Reshaping a nanobody against a DUF600 family protein

The starting design was a 113-residue nanobody that sat with CDR1 and CDR2 against a helix and neighbouring strands of its target, a DUF600 family protein from Actinomycetota.

Target: MSEKKMLQGIASILEETLPEDWSKVVFYAEYAEGAFSIEYYVAGSGKDDFVKCFDQKGVSRASLMKNFMAINKFIEPERAALKPEKRWGSMTLILHSNGKFKVDYDYSDMTENVYARKKAWKKKYLA

Starting nanobody: QVQLQESGGGLVQAGGSLRLSCAASGNKRSIWDMGWYRQAPGKEREFVAAISFLGYTTYADSVKGRFTISRDNAKNTVYLQMNSLKPEDTAVYYCASRSGRYWGQGTQVTVSS

This is the structural model for those sequences.
Amino acid sequence: MSEKKMLQGIASILEETLPEDWSKVVFYAEYAEGAFSIEYYVAGSGKDDFVKCFDQKGVSRASLMKNFMAINKFIEPERAALKPEKRWGSMTLILHSNGKFKVDYDYSDMTENVYARKKAWKKKYLA
Amino acid sequence: QVQLQESGGGLVQAGGSLRLSCAASGNKRSIWDMGWYRQAPGKEREFVAAISFLGYTTYADSVKGRFTISRDNAKNTVYLQMNSLKPEDTAVYYCASRSGRYWGQGTQVTVSS
């Protein structure tokens, strides 16, 4: 039940800045050292190339940061309520324009191997 | 700018069924959280059912077990299957975005004894 509320909150806020022709979005949230980092990548209909959220035309960095703060209000309480062994370091939400979705959690230490882990993540989710 | 158009209303005998459709059009291709509301003469508009973009549904207690909301994202359309209709279900039915920003013009449902 609480994961459902979190996912609905994320999706509703993502809609505000997705382009009209989106077909797939890959959402990423990472928690480390008392801070969070949120970003997403979007592909248009008939396109395989992803555009990073901060590179979208017509979408300001200020509006994205406001929305990511709002998304964190859905995620942080749910993550913090998890038992330590289930408290993931990052989450990836894959959302298709037909409403199908998948959520993957990563339990590795977000402070280690930062570059290699992000490179592998991009290869897995954005290839 | 989104336009919502309801269809499928009409006159039906008590115990019968109707299926309402809500087609969304405009410059946004995806209509995320959508719902059905109804208003009987002289009464306040009331919530009937909602469906999230992810497919999660919510129903008013008065329609649980009789009505089913569903969606077809490829057609950008939301449906309300209404079974076991009662005279108390008589109302104008409105399709709306959950934010309340977009509303259809409504379709009349009349359930006779």

Numbering is sequential along each chain, with no antibody scheme. In CDR1, Asn27 lay against target Glu20, Lys28 formed a salt bridge with target Glu15, and Trp32 covered target Ala11, Glu15, Leu18 and Trp22. In CDR2, Phe53 and Leu54 met a largely hydrophobic patch including target Leu7, Trp22, Leu95 and Phe101, while Ser52 and Tyr56 rested on the helix near target Gln8. Framework Asn73 hydrogen-bonded to the backbone of target Asn98.

Nobody measured binding here; every structure and outcome was computed. Each design was built on the best so far, the incumbent, and compared with it.

Swapping Lys28 to Arg and Ser30 to Gly was predicted to give a stronger binder. Residue 28 traded its salt bridge for a hydrogen bond to the backbone of target Trp22, and the backbones of binder Gly30, Ile31 and Trp32 now bonded to target Glu15. Glycine's flexibility may have let the loop cradle the carboxylate, though neither mutation was tested alone. This became the incumbent.

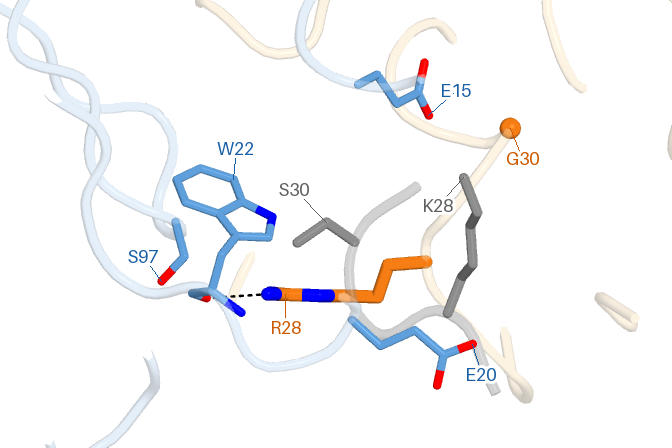
Lys28 to Arg and Ser30 to Gly near target Glu15, Glu20 and Trp22, with old side chains gray, new ones orange and target residues blue. The close-ups each come from a single predicted structure, whose polar contacts are dashed; the text follows the consensus of the predictions, so the two can differ.

Leu54 to Phe with Tyr56 to Arg rendered the binder far weaker in the prediction, with no reliable pose. Leu54 had fitted against target Leu7, Ala11 and Phe101, where a ring may be too bulky, and arginine would have put a positive charge near target Lys4. Both were discarded.

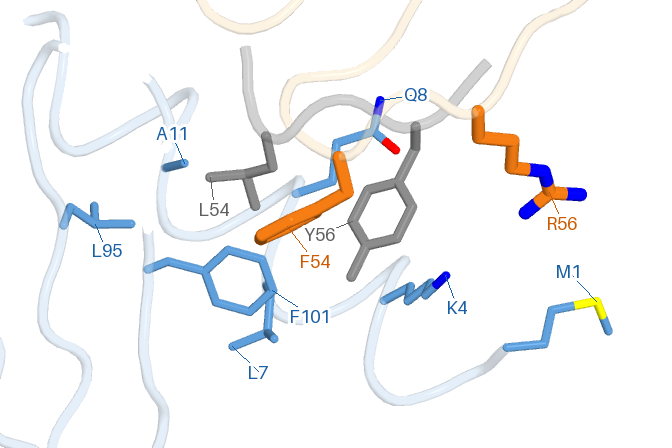
Leu54 to Phe and Tyr56 to Arg, with target Lys4, Leu7, Ala11 and Phe101.

The next design changed Ile31 to His and Trp32 to Met, and predicted binding fell steeply. It could not be placed with confidence. Both original residues had bonded to target Glu15 through their backbones, and the indole had reached from target Ala11 to Leu95, so the pair may have unsettled the loop. The incumbent stayed.

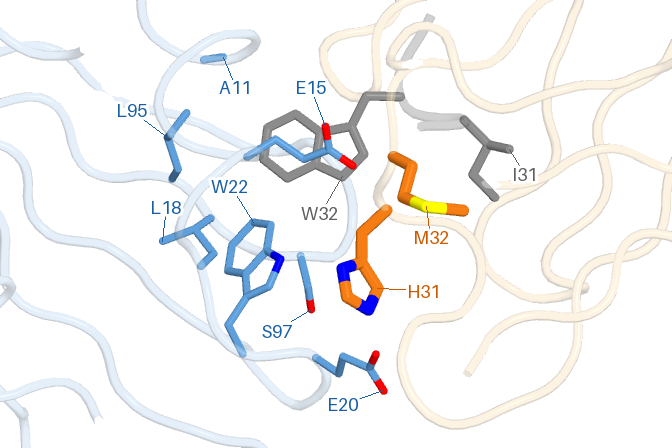
Ile31 to His and Trp32 to Met, with target Glu15, Leu18 and Trp22.

Changing Phe53 to Ser and Tyr56 to Asp left a much weaker predicted binder, without a dependable pose, and was dropped. Serine probably could not replace the phenyl ring's cover over target Trp22 and Leu95, and aspartate offered little surface for packing along target Lys4 and Gln8.

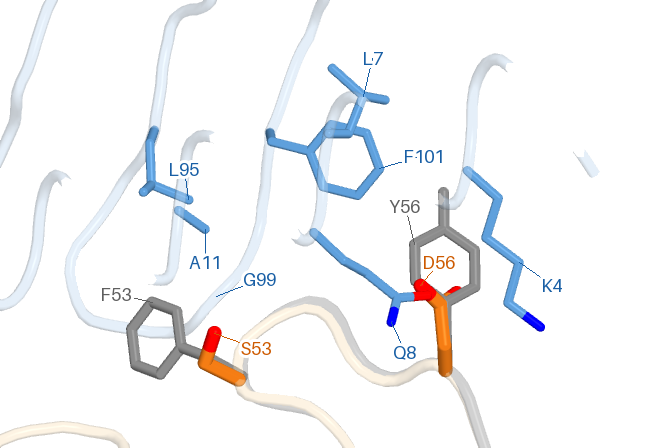
Phe53 to Ser and Tyr56 to Asp, laid onto the incumbent's pose, with target Lys4, Gln8 and Leu95.

Ser52 to Gly with Leu54 to Ile raised the predicted affinity. Gly52 only grazed target Gln8, as serine had. Ile54 kept target Leu7 and Phe101 but exchanged Ala11 for Gln8, which now took hydrogen bonds from binder Asp33 and the backbones of residues 53 and 54. Tyr56 also reached target Lys5. The loop seemed to have settled more closely around the glutamine, and both mutations were kept.

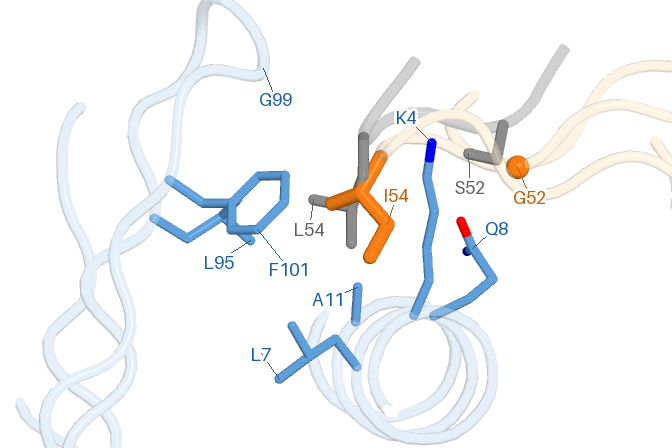
Ser52 to Gly and Leu54 to Ile, with target Leu7, Gln8 and Phe101.

With Arg29 changed to Ile and Ile31 to Asn, computed binding declined. Arg29 had only brushed the target, and isoleucine made no lasting contact. Asn31 bonded to the backbone of target Ser97, but the position's backbone bond to target Glu15 disappeared. Binder Arg101 gained a salt bridge to target Glu20 as Asn27 lost its packing there. The exchange apparently did not pay, and the incumbent stood.

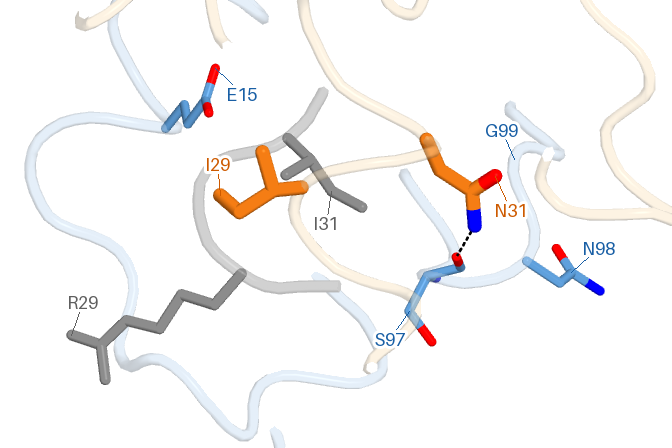
Arg29 to Ile and Ile31 to Asn near target Glu15 and Ser97, with the old binder laid onto the new pose.

Swapping Phe53 to Leu and Ile54 to Ser was expected to weaken binding greatly, and no convincing pose emerged. These neighbours had covered the hydrophobic patch from target Trp22 to Phe101. Shrinking both, and making one polar, plausibly left too much of it bare. The pair was set aside.

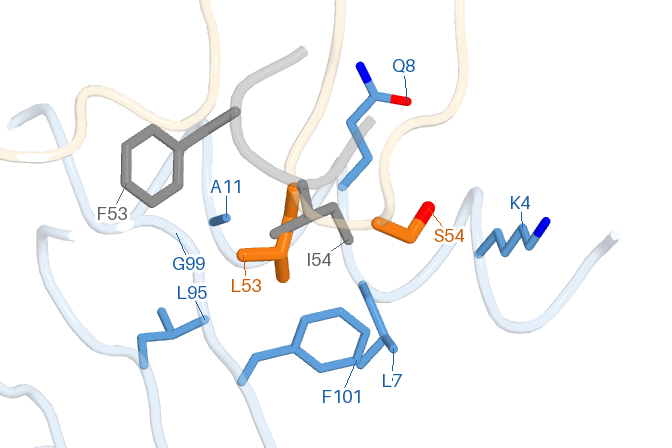
Phe53 to Leu and Ile54 to Ser, with target Leu7, Leu95 and Phe101.

Ile31 to Leu, Gly52 to Ser and Phe53 to Leu together made the modelled binder far weaker, its position uncertain. They touched a residue bonded to target Glu15, the close approach to target Gln8 and the packing on target Trp22. The old contacts do not explain why such conservative mutations cost so much, and the incumbent remained.

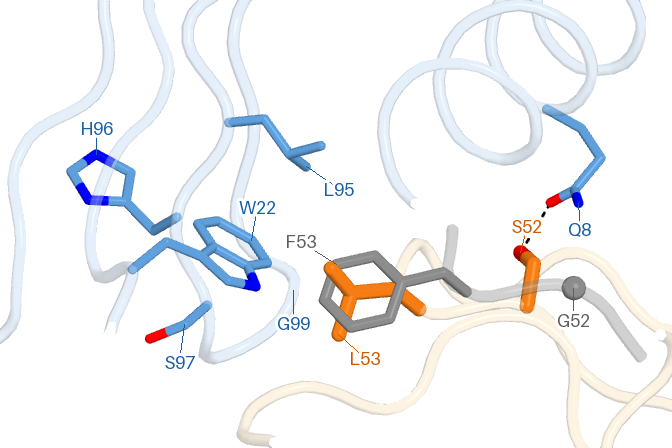
Gly52 to Ser and Phe53 to Leu, with target Gln8, Trp22 and Leu95.

Asn27 to Asp and Gly52 to Asn came next, and predicted binding dropped sharply, leaving no trustworthy pose. Asn27 had hydrogen-bonded to target Glu20, which aspartate would tend to repel, while asparagine at 52 may have crowded target Gln8. Neither was retained.

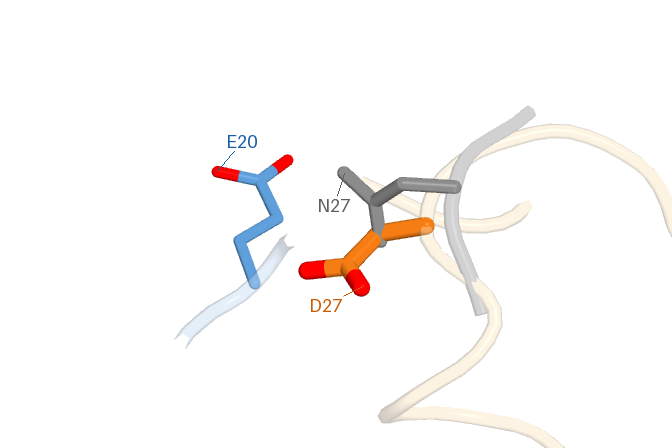
Asn27 to Asp, laid onto the incumbent's pose, with target Glu20.

Changing Asn27 to Arg, Gly30 to Asn and Ile31 to Thr left a weaker predicted binder. Arg27 formed a salt bridge with target Glu20, and Asn30 packed against and bonded to target Trp22. However, positions 30 and 31 lost their backbone bonds to target Glu15, and binder Trp32 came off target Leu95. Those losses seemingly outweighed the new contacts, so the incumbent held.

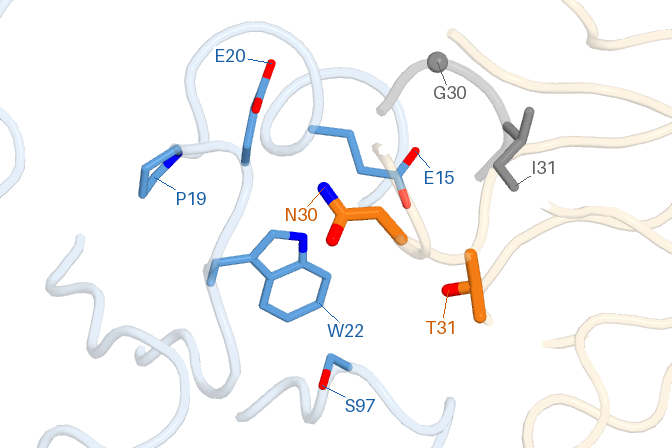
Gly30 to Asn and Ile31 to Thr near target Glu15 and Trp22, with the old binder laid onto the new pose.

Gly30 to His with Ile54 to Tyr rendered predicted binding much poorer, and the model could not settle on a pose. Histidine added bulk where glycine had approached target Glu15, and tyrosine, like phenylalanine earlier, may have been too large beside target Leu7 and Phe101. The design was dropped.

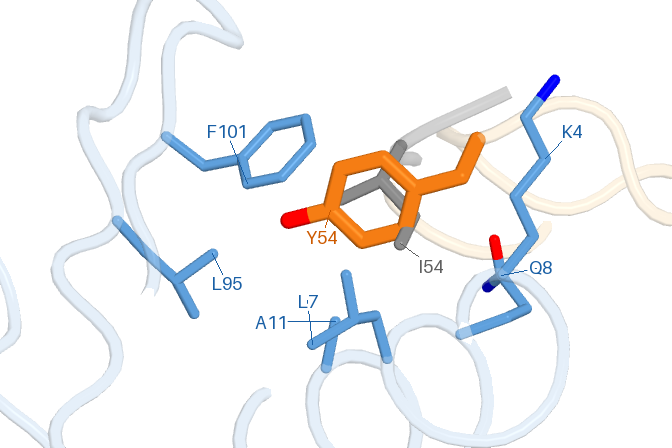
Ile54 to Tyr, with target Leu7, Gln8 and Phe101.

Another design combined Gly30 to Pro, Asp33 to Gly and Ile54 to Leu, with a large predicted decline and no credible pose. Proline has no amide hydrogen to offer target Glu15, and glycine could not replace the aspartate's bonds to target Gln8 and Ser12. Leucine had been tolerated at 54 before, so the CDR1 mutations seemed likelier causes. None was kept.

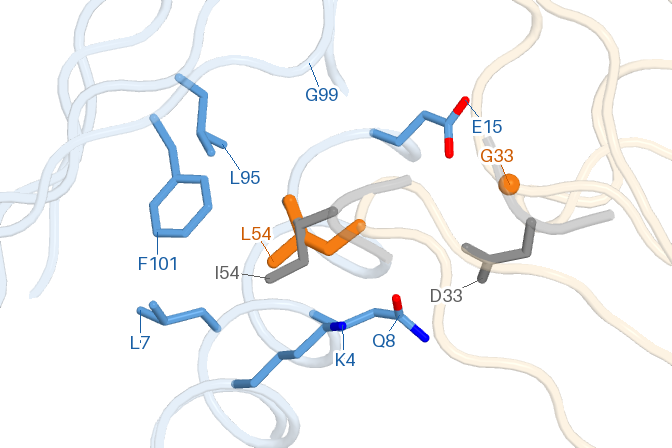
Asp33 to Gly and Ile54 to Leu, with target Leu7, Gln8 and Glu15.

Swapping Trp32 to Asn and Phe53 to Leu gave a stronger predicted binder and a new incumbent. Asn32 gave up the indole's broad packing but lay against target Glu15 and bonded to it through its side chain. Leu53 kept its backbone bond to target Gln8 and its packing on target Trp22, Leu95 and Gly99, losing only Ser97. Leucine had appeared here in two losing designs, so its effect evidently depended on the accompanying residues.

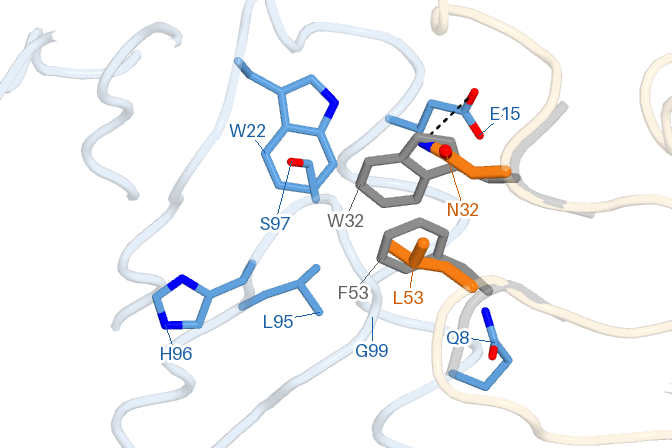
Trp32 to Asn and Phe53 to Leu, with target Glu15, Trp22 and Leu95.

Tyr56 to Val, Thr57 to Ala and Arg98 to Ser strengthened modelled binding. Valine preserved the packing on target Lys4, Lys5 and Gln8, and position 57 stayed clear of the target. In CDR3, Arg98 had merely skimmed target Ser12, whereas Ser98 bonded to target Glu15. That glutamate lost its bonds to the binder's Gly30 backbone and Asn32 side chain, but was also no longer close to the like charge of binder Asp33. Binder Gln1, Arg28 and Arg29 engaged target Glu20. This rearrangement may explain the gain, and all three mutations went forward.

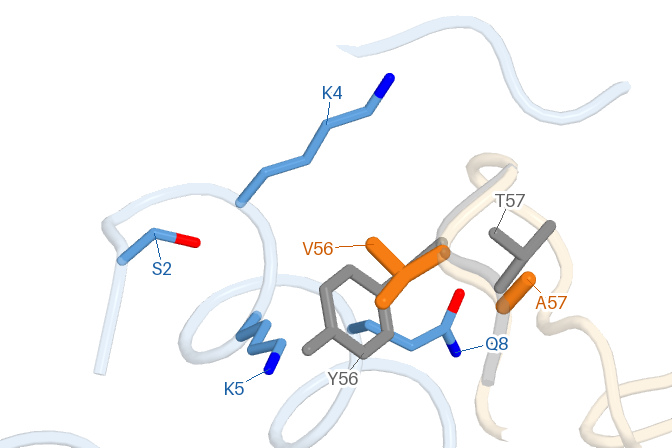
Tyr56 to Val and Thr57 to Ala, with target Lys4, Lys5 and Gln8.

Gly52 was then changed to Ala and Gly55 to Glu, and predicted binding fell a long way. The new methyl packed against target Gln8, while Glu55 found no steady partner. Binder Asn32 and the Leu53 backbone lost their bonds to that glutamine, and Asn32 also let go of the target Ala11 backbone. Filling the space near the glutamine probably disrupted this network, so the glycines stayed.

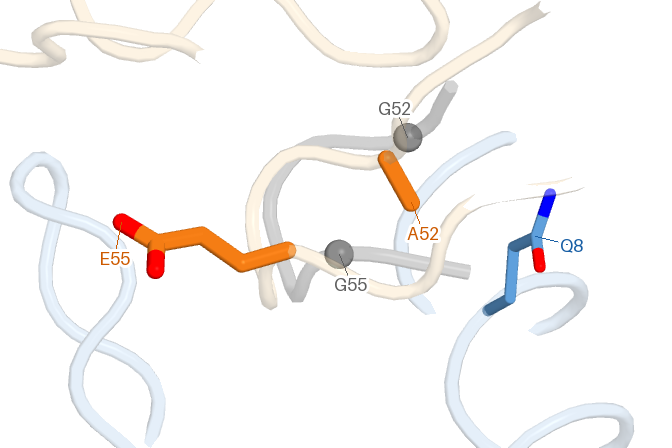
Gly52 to Ala and Gly55 to Glu, with target Gln8.

Changing Arg28 to Val, Ile54 to Leu and Val56 to Tyr left a far weaker predicted binder, which was discarded. Leu54 actually added contacts with target Ala11 and Gly99, and Tyr56 matched valine's. Val28, though, lost the arginine's bond to the target Leu18 backbone and its packing on target Glu20, and binder Gln1 and Arg29 released that glutamate too. The damage appeared to lie mainly around CDR1.

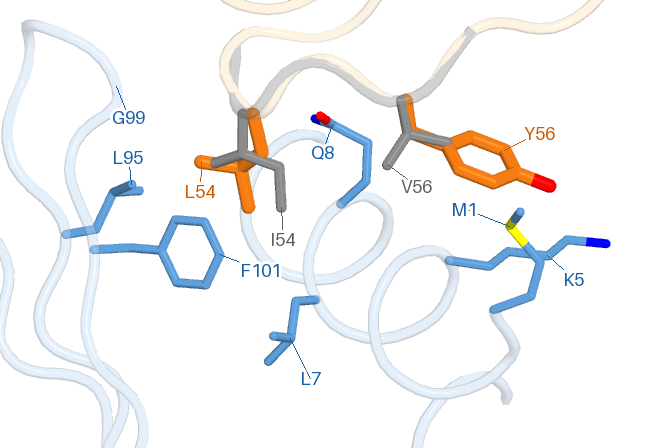
Ile54 to Leu and Val56 to Tyr, with target Lys5, Leu7, Gln8 and Phe101.

Arg29 to Phe, Ile31 to Val and Asp33 to Thr rendered predicted binding much weaker. In the incumbent, Arg29 had become well connected, bonding to target Glu20, Trp22, Ser45 and Ser97; phenylalanine held none of them. Val31 gained packing on target Trp22, and Thr33 kept the bond to target Ser12 while adding a backbone bond to target Glu15, but binder Asn32 lost its hold on target Gln8, Ala11 and Ser12. The missing polar contacts probably dominated, and the incumbent stood.

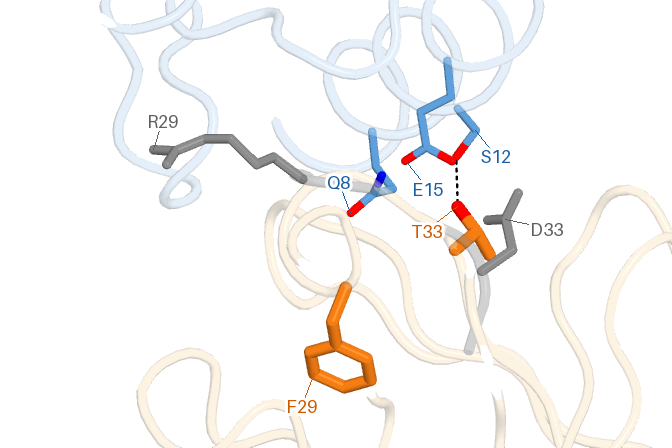
Arg29 to Phe and Asp33 to Thr near target Gln8, Ser12 and Glu15, with the old binder laid onto the new pose.

The best design overall was therefore the one that introduced Val56, Ala57 and Ser98, also carrying Arg28, Gly30, Asn32, Gly52, Leu53 and Ile54. It was predicted to bind far better than the start, with a confidently modelled interface.

Final nanobody: QVQLQESGGGLVQAGGSLRLSCAASGNRRGINDMGWYRQAPGKEREFVAAIGLIGVATYADSVKGRFTISRDNAKNTVYLQMNSLKPEDTAVYYCASSSGRYWGQGTQVTVSS

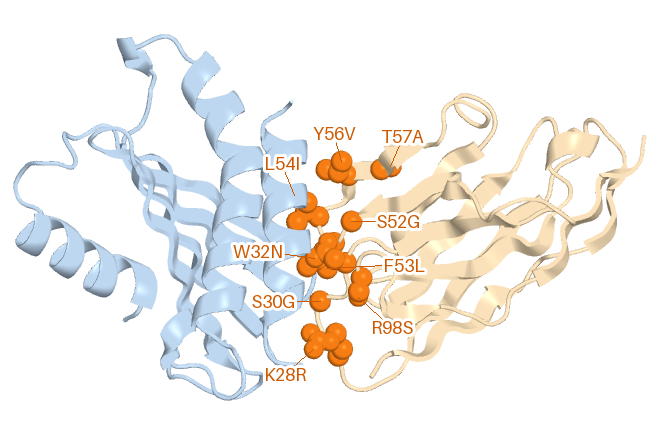
The final complex, target pale blue and binder pale orange, with side chains that differ from the start as orange spheres.

On this target, the predictions favor moderate aliphatic side chains at binder positions 53, 54 and 56: leucine over target Trp22 and Leu95, isoleucine against target Leu7 and Phe101, and valine along target Lys4 and Lys5. They favor a polar network on the helix, with binder Asn32, Asp33, Ser98 and the CDR2 backbone satisfying target Gln8, Ser12 and Glu15, and glycines at 30, 52 and 55 apparently leaving room. Arginines at 28 and 29 suit the target's acidic loop around Glu20, bonding largely to its backbone, while binder Asn73 holds target Asn98.

Since mutations always came in groups, the warnings are inferences. The predictions argue against aromatic rings at 54, serine at 53 or 54, added bulk at 30 or 52, an acid facing target Glu20, and hydrophobic replacements for the CDR1 arginines. Extra packing seemed a poor trade when it cost established hydrogen bonds.